The starting design is a 69-residue minibinder that lays its first strand alongside a strand of the target and rests its helix on a neighbouring, largely hydrophobic surface. The target is an alcohol dehydrogenase-like N-terminal domain-containing protein from seed plants. All structures and binding effects described here are computed, and none has been measured.

Target sequence: MGSLEAERTTVGLAARDPSGILSPYTYNLRNTGPDDVYIKVHYCGICHSDLHQIKNDLGMSNYPMVPGHEVVGEVLEVGSNVSRFRVGELVGVGLLVGCCKNCQPCQQDIENYCSKKIWSYNDVYVDGKPTQGGFAETMIVEQKFVVKIPEGLAPEQVTHGGEDSKGTGSSCDCDKLF

Starting binder: GRLLNPVIIRLPDPEKPEYLVRFEEYEEDDPANPTILEERTVRTFADYTRLVNRFLRLMEEAEAAALAQ

The binder's Pro6, Ile8 and Arg10 form backbone hydrogen bonds with the target's Ile46, Cys44 and His42, respectively. Its helix covers target residues Leu13, Leu22 and Phe135, then reaches His52 and Lys55. Every edit is made to the binder, starting from the current lead.

## I9Q and L11F

What happens when the first strand receives I9Q and the following loop L11F? The variant ranks better and becomes the current lead.

Ile9 lay against the target's Tyr43, while Leu11 had no lasting contact. Now the pose shifts and the strand pairing slides by one residue: binder Val7, Gln9 and Phe11 bond to the backbone of Ile46, Cys44 and His42. Gln9 also touches the target's Phe135, and Phe11 nestles among Val41, Phe135, Ala136 and Glu137. The new alignment may explain the gain, but neither edit can be credited alone.

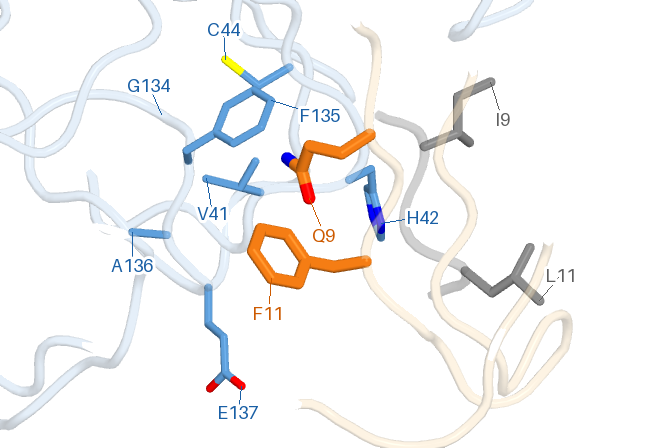
I9Q and L11F near target Val41, Cys44 and Phe135, with the old binder laid onto the new pose, old side chains gray, new ones orange and target residues blue. These views use one predicted model apiece and draw its polar contacts as dashes; the text goes by what most predictions agree on, which may be fewer bonds.

## P6K

How does P6K fare in the first strand? It outperforms the current lead in silico and is carried forward.

Pro6 only grazed the target's Ile46. Lys6 forms a salt bridge with Glu70 and hydrogen bonds with Ser170 and the backbone of Thr159. A long, charged side chain plausibly suits this polar patch, and removing proline may also make a more regular strand.

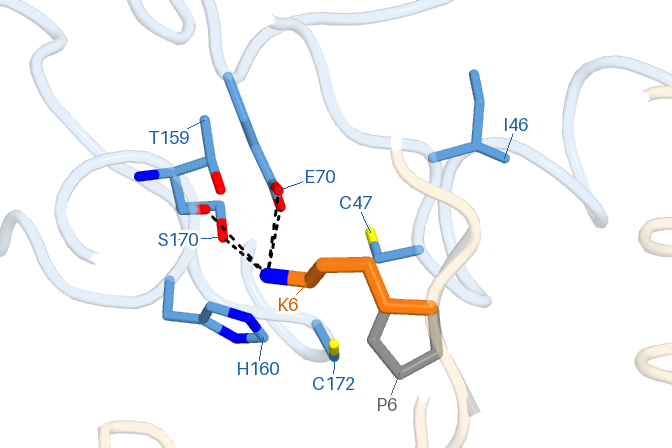
P6K with target Ile46, Glu70, Thr159 and Ser170.

## F11L

What does F11L, a return to the original loop residue, do? It ranks better, giving a new current lead that retains Gln9 and Lys6.

Leu11 gives up phenylalanine's contacts with the target's Phe135 and Ala136 but keeps Val41, Glu137 and the backbone bond to His42. The smaller side chain may fit more comfortably, though the contacts alone do not explain the gain.

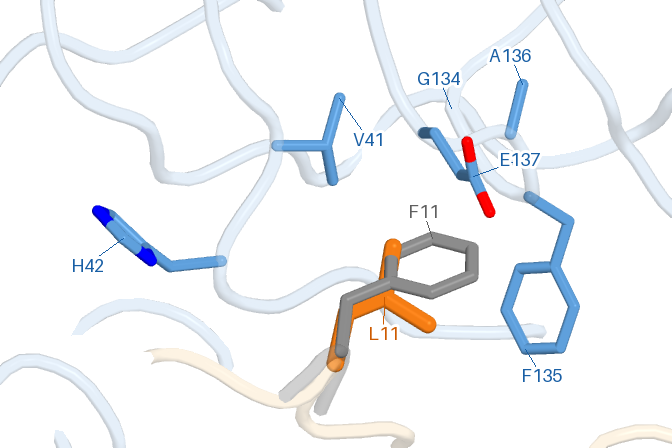
F11L beside target Val41, His42, Phe135 and Glu137.

## R22P and M59Y

What follows from R22P in the second strand together with M59Y in the helix? The pair ranks far worse and is dropped.

Pro22 presses on the target's Glu156, which Arg22 only brushed. Tyr59 keeps methionine's contacts with Cys47 and His48, loses Leu51 and hydrogen bonds to the Ile46 backbone. Binder Leu4 and Asn5 both lose their hold on His48. Proline could disrupt its strand, or tyrosine could crowd the site; the two effects cannot be separated.

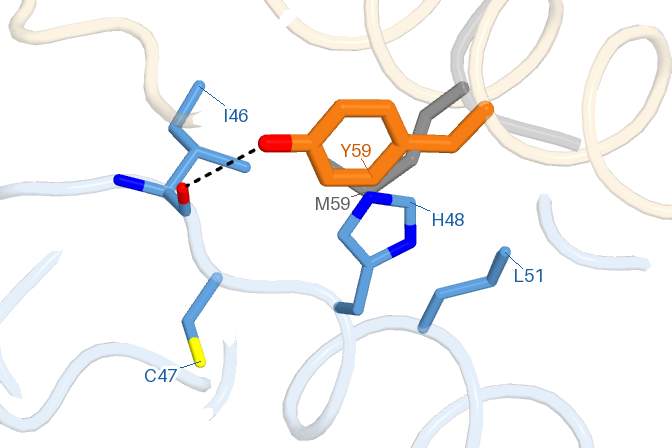
M59Y among target Ile46, Cys47, His48 and Leu51.

## V7W

How does the paired strand respond to V7W? The variant underperforms in silico by a wide margin, so Val7 stays.

Trp7 preserves valine's backbone pairing with the target's Ile46 and adds packing against Ile46 and Phe135. Added contact need not mean a better fit: the large ring may strain a space suited to compact, strand-favoring valine.

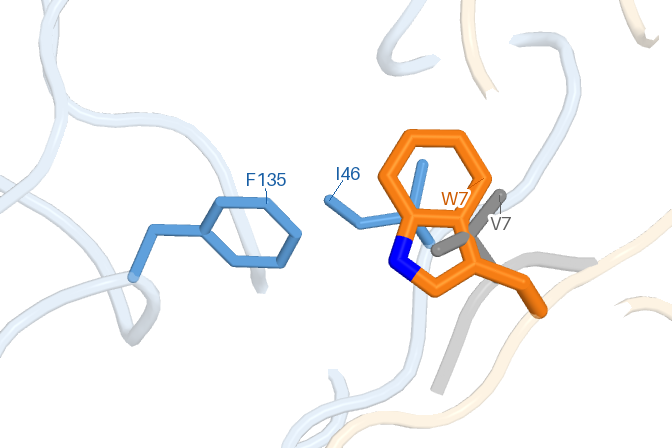
V7W next to target Ile46 and Phe135.

## E24T

Does E24T in the second strand matter? The ranking stays about the same, and the current lead stands.

Glu24 hydrogen bonds to the target's His160, whereas the shorter Thr24 finds no consistent partner. That bond appears dispensable.

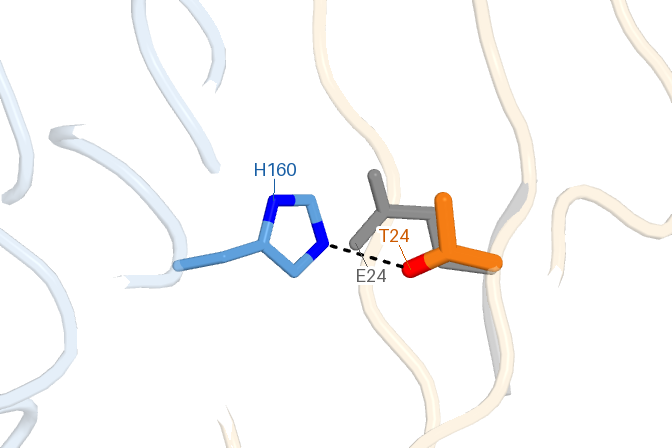
E24T near target His160.

## L4Y and E60D

What comes of combining L4Y in the first strand with E60D in the helix? The variant ranks about level and is not adopted.

Tyr4 rests on the target's His48, as Leu4 did. Asp60 keeps glutamate's salt bridge to Lys55 and additionally touches Leu51. Both preserve the existing interactions, which fits the outcome.

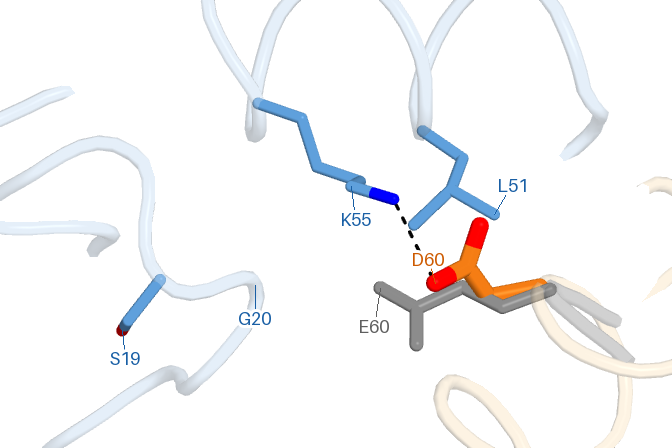
E60D with target Leu51 and Lys55.

## N5Q and R22H

Where do the strand edits N5Q and R22H leave the design? It ranks much as before, and neither is kept.

Gln5 retains Asn5's backbone hydrogen bond to the target's His48 and adds one from its side chain. His22 loses arginine's faint contact with Glu156. Exposed hydrogen bonds compete with water, so the extra one may be worth little.

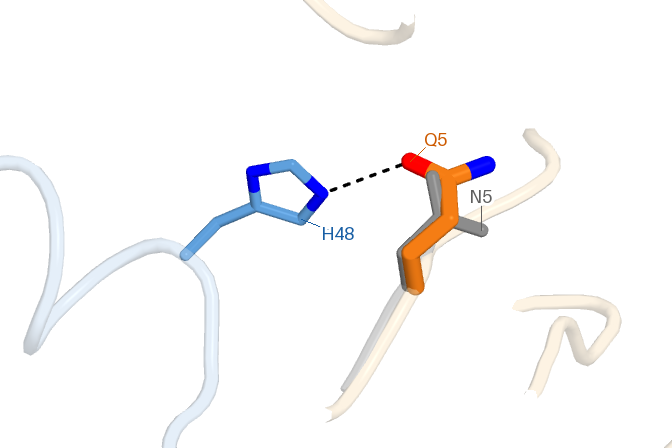
N5Q beside target His48.

## Q9V

What is the effect of Q9V in the paired strand? The ranking is essentially unchanged, and Gln9 remains.

Like glutamine, Val9 pairs with the backbone of the target's Cys44 and packs against Cys44 and Phe135. The glutamine amide therefore seems unnecessary in this pose.

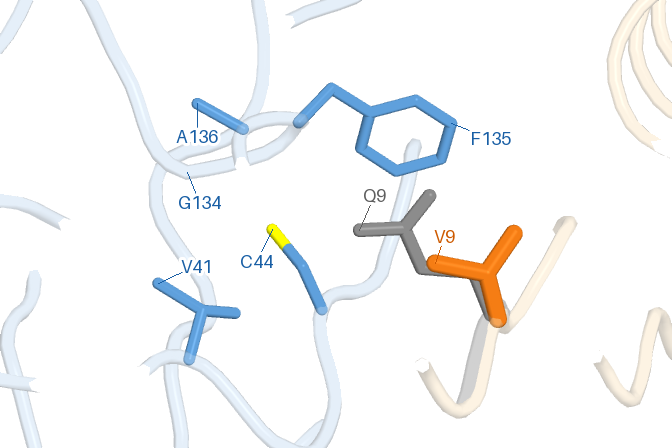
Q9V against target Cys44 and Phe135.

## F45L

How does F45L in the helix compare? It performs about equally in silico and is set aside.

Phe45 spans the target's Val11, Leu13 and Pro24, while Leu45 reaches only Pro24. Binder Tyr48, Thr49 and Val52 still cover Leu13, perhaps cushioning the loss.

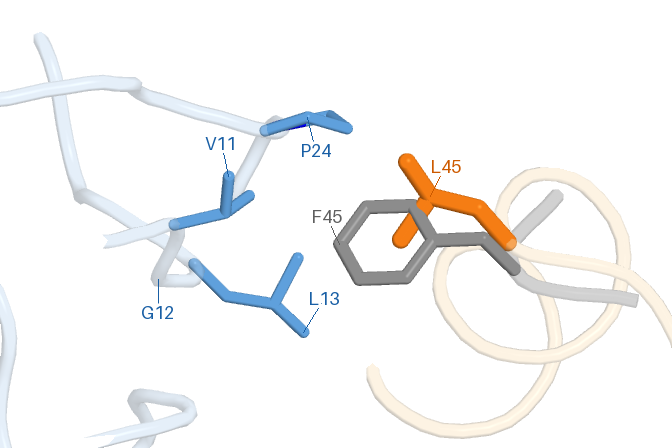
F45L near target Val11, Leu13 and Pro24.

## K6R and Q9I

What do K6R and Q9I do together in the first strand? They leave the ranking roughly where it was and are not carried forward.

Arg6 touches the target's His160 in place of lysine's links to Glu70 and Thr159. Ile9 reproduces glutamine's contacts with Cys44 and Phe135. Unless the edits offset each other, the Glu70 salt bridge is not essential, and the earlier gain from P6K may owe something to removing proline.

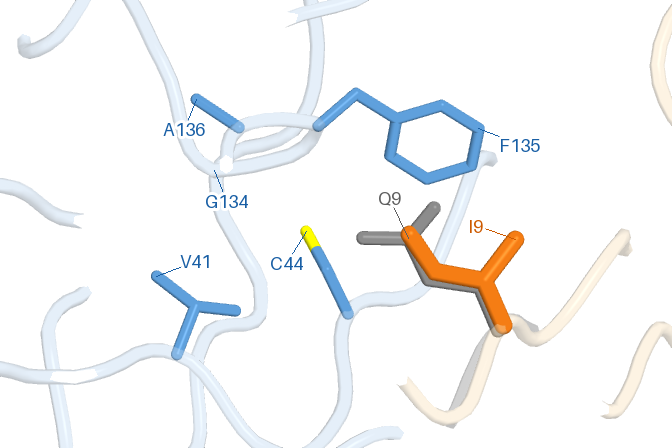
Q9I against target Cys44 and Phe135.

## E60D

How does E60D behave on its own? It ranks on a par with the current lead, which keeps Glu60.

The salt bridge to the target's Lys55 again survives, with added contact to Leu51. Either acidic side chain appears to serve.

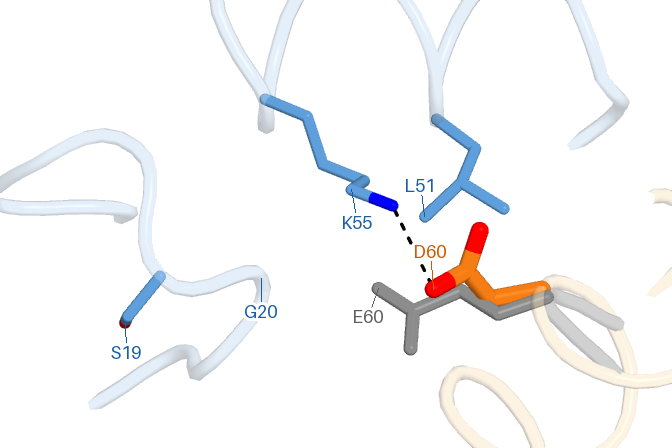
E60D alone, with target Leu51 and Lys55.

## R10I

What happens with R10I at the end of the first strand? The variant ranks far worse, and Arg10 is retained.

Both side chains lie against the target's Tyr43. Nearby, binder Leu11 loses its packing on Val41, while Gln9 gains a hydrogen bond to the Ala136 backbone. These small changes do not readily explain so large a drop. Arginine's length or charge may matter, or branched isoleucine may unsettle the strand's end.

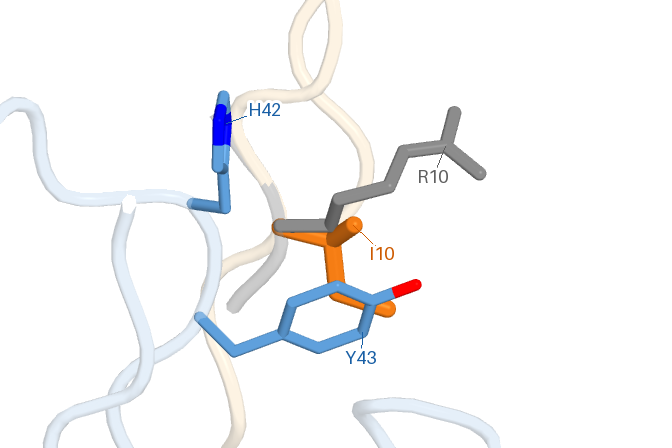
R10I beside target His42 and Tyr43.

## I8Q

What does I8Q change in the first strand? It makes little difference to the ranking, so Ile8 stays.

Ile8 only skims target residues including Tyr43, Gly45 and Thr159. Gln8 packs against Thr159 and hydrogen bonds to it, but the cost of taking an amide out of water may cancel that benefit.

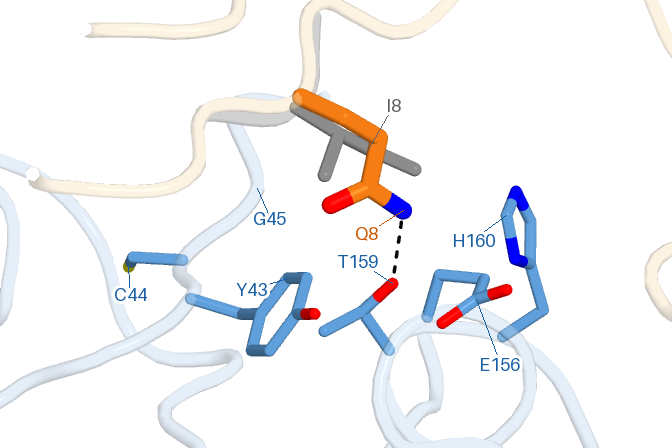
I8Q near target Tyr43, Gly45 and Thr159.

## T49M

How does the helix take T49M? The variant is about even with the current lead in silico and is not kept.

Thr49 touches the target's Leu13, and the longer Met49 extends to Pro24 as well. This patch seems to accept more hydrophobic bulk without rewarding it.

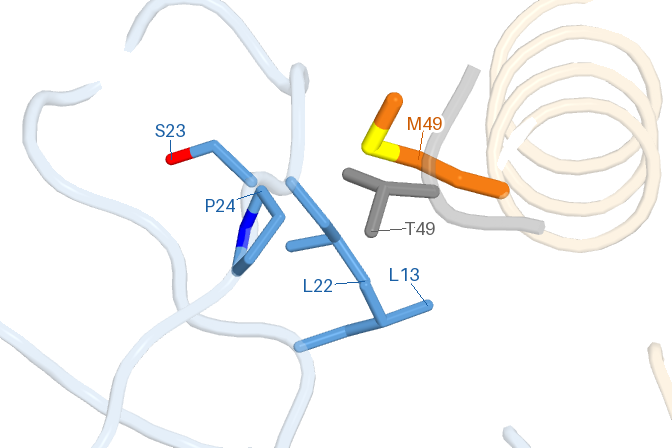
T49M with target Leu13 and Pro24.

## A32N

Does the loop edit A32N have an effect? The ranking hardly moves, and Ala32 remains.

Alanine brushes the target's His160 and Glu163, and asparagine brushes only His160. The position is probably too peripheral to matter much.

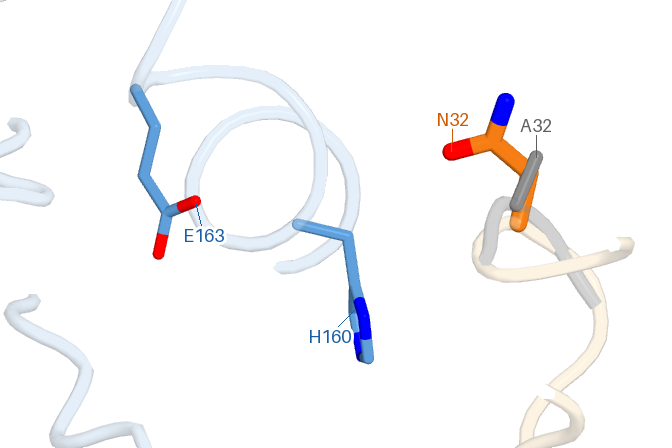
A32N near target His160 and Glu163.

## P34A

What results from P34A in the same loop? It ranks about the same and is not adopted.

Pro34 rests on the target's His160, which Ala34 scarcely reaches. Binder Glu24 now packs against that histidine, possibly compensating.

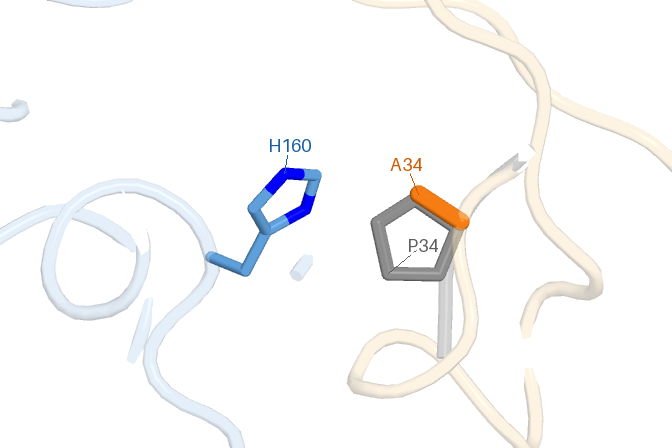
P34A beside target His160.

## What the target wants

The best design overall is the one reached with F11L, which differs from the start only by P6K and I9Q. It ranks far better than the starting design, and its interface is predicted with confidence.

Final binder: GRLLNKVIQRLPDPEKPEYLVRFEEYEEDDPANPTILEERTVRTFADYTRLVNRFLRLMEEAEAAALAQ

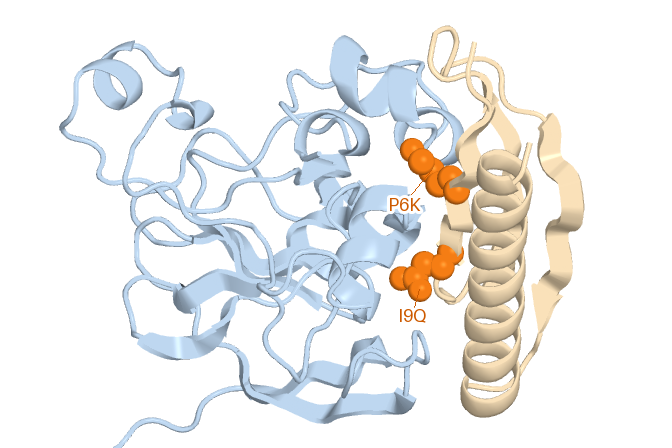
The final complex, with the target pale blue, the binder pale orange and the side chains that differ from the start as orange spheres.

The predictions favor a binder strand whose positions 7, 9 and 11 pair with the backbone of the target's Ile46, Cys44 and His42. They prefer compact valine to tryptophan at 7, arginine to isoleucine at 10, and leucine to phenylalanine at 11. Position 9 accepts glutamine or a branched hydrophobic residue. At 6, lysine beats proline, and arginine appears tolerable.

In the modelled helix, Phe45, Tyr48, Val52 and Leu56 provide hydrophobic cover for the surface around the target's Leu13, Leu22 and Phe135, with some freedom of size at binder positions 45 and 49. Met59 lies against the target's Cys47, His48 and Leu51, and either acid at 60 pairs with Lys55. Individual contacts with the target's His160 seem to matter little.

The predictions argue against V7W, R10I and the combination of R22P with M59Y. They favor a well-aligned strand with side chains that fit it, and give little reward for simply adding contacts.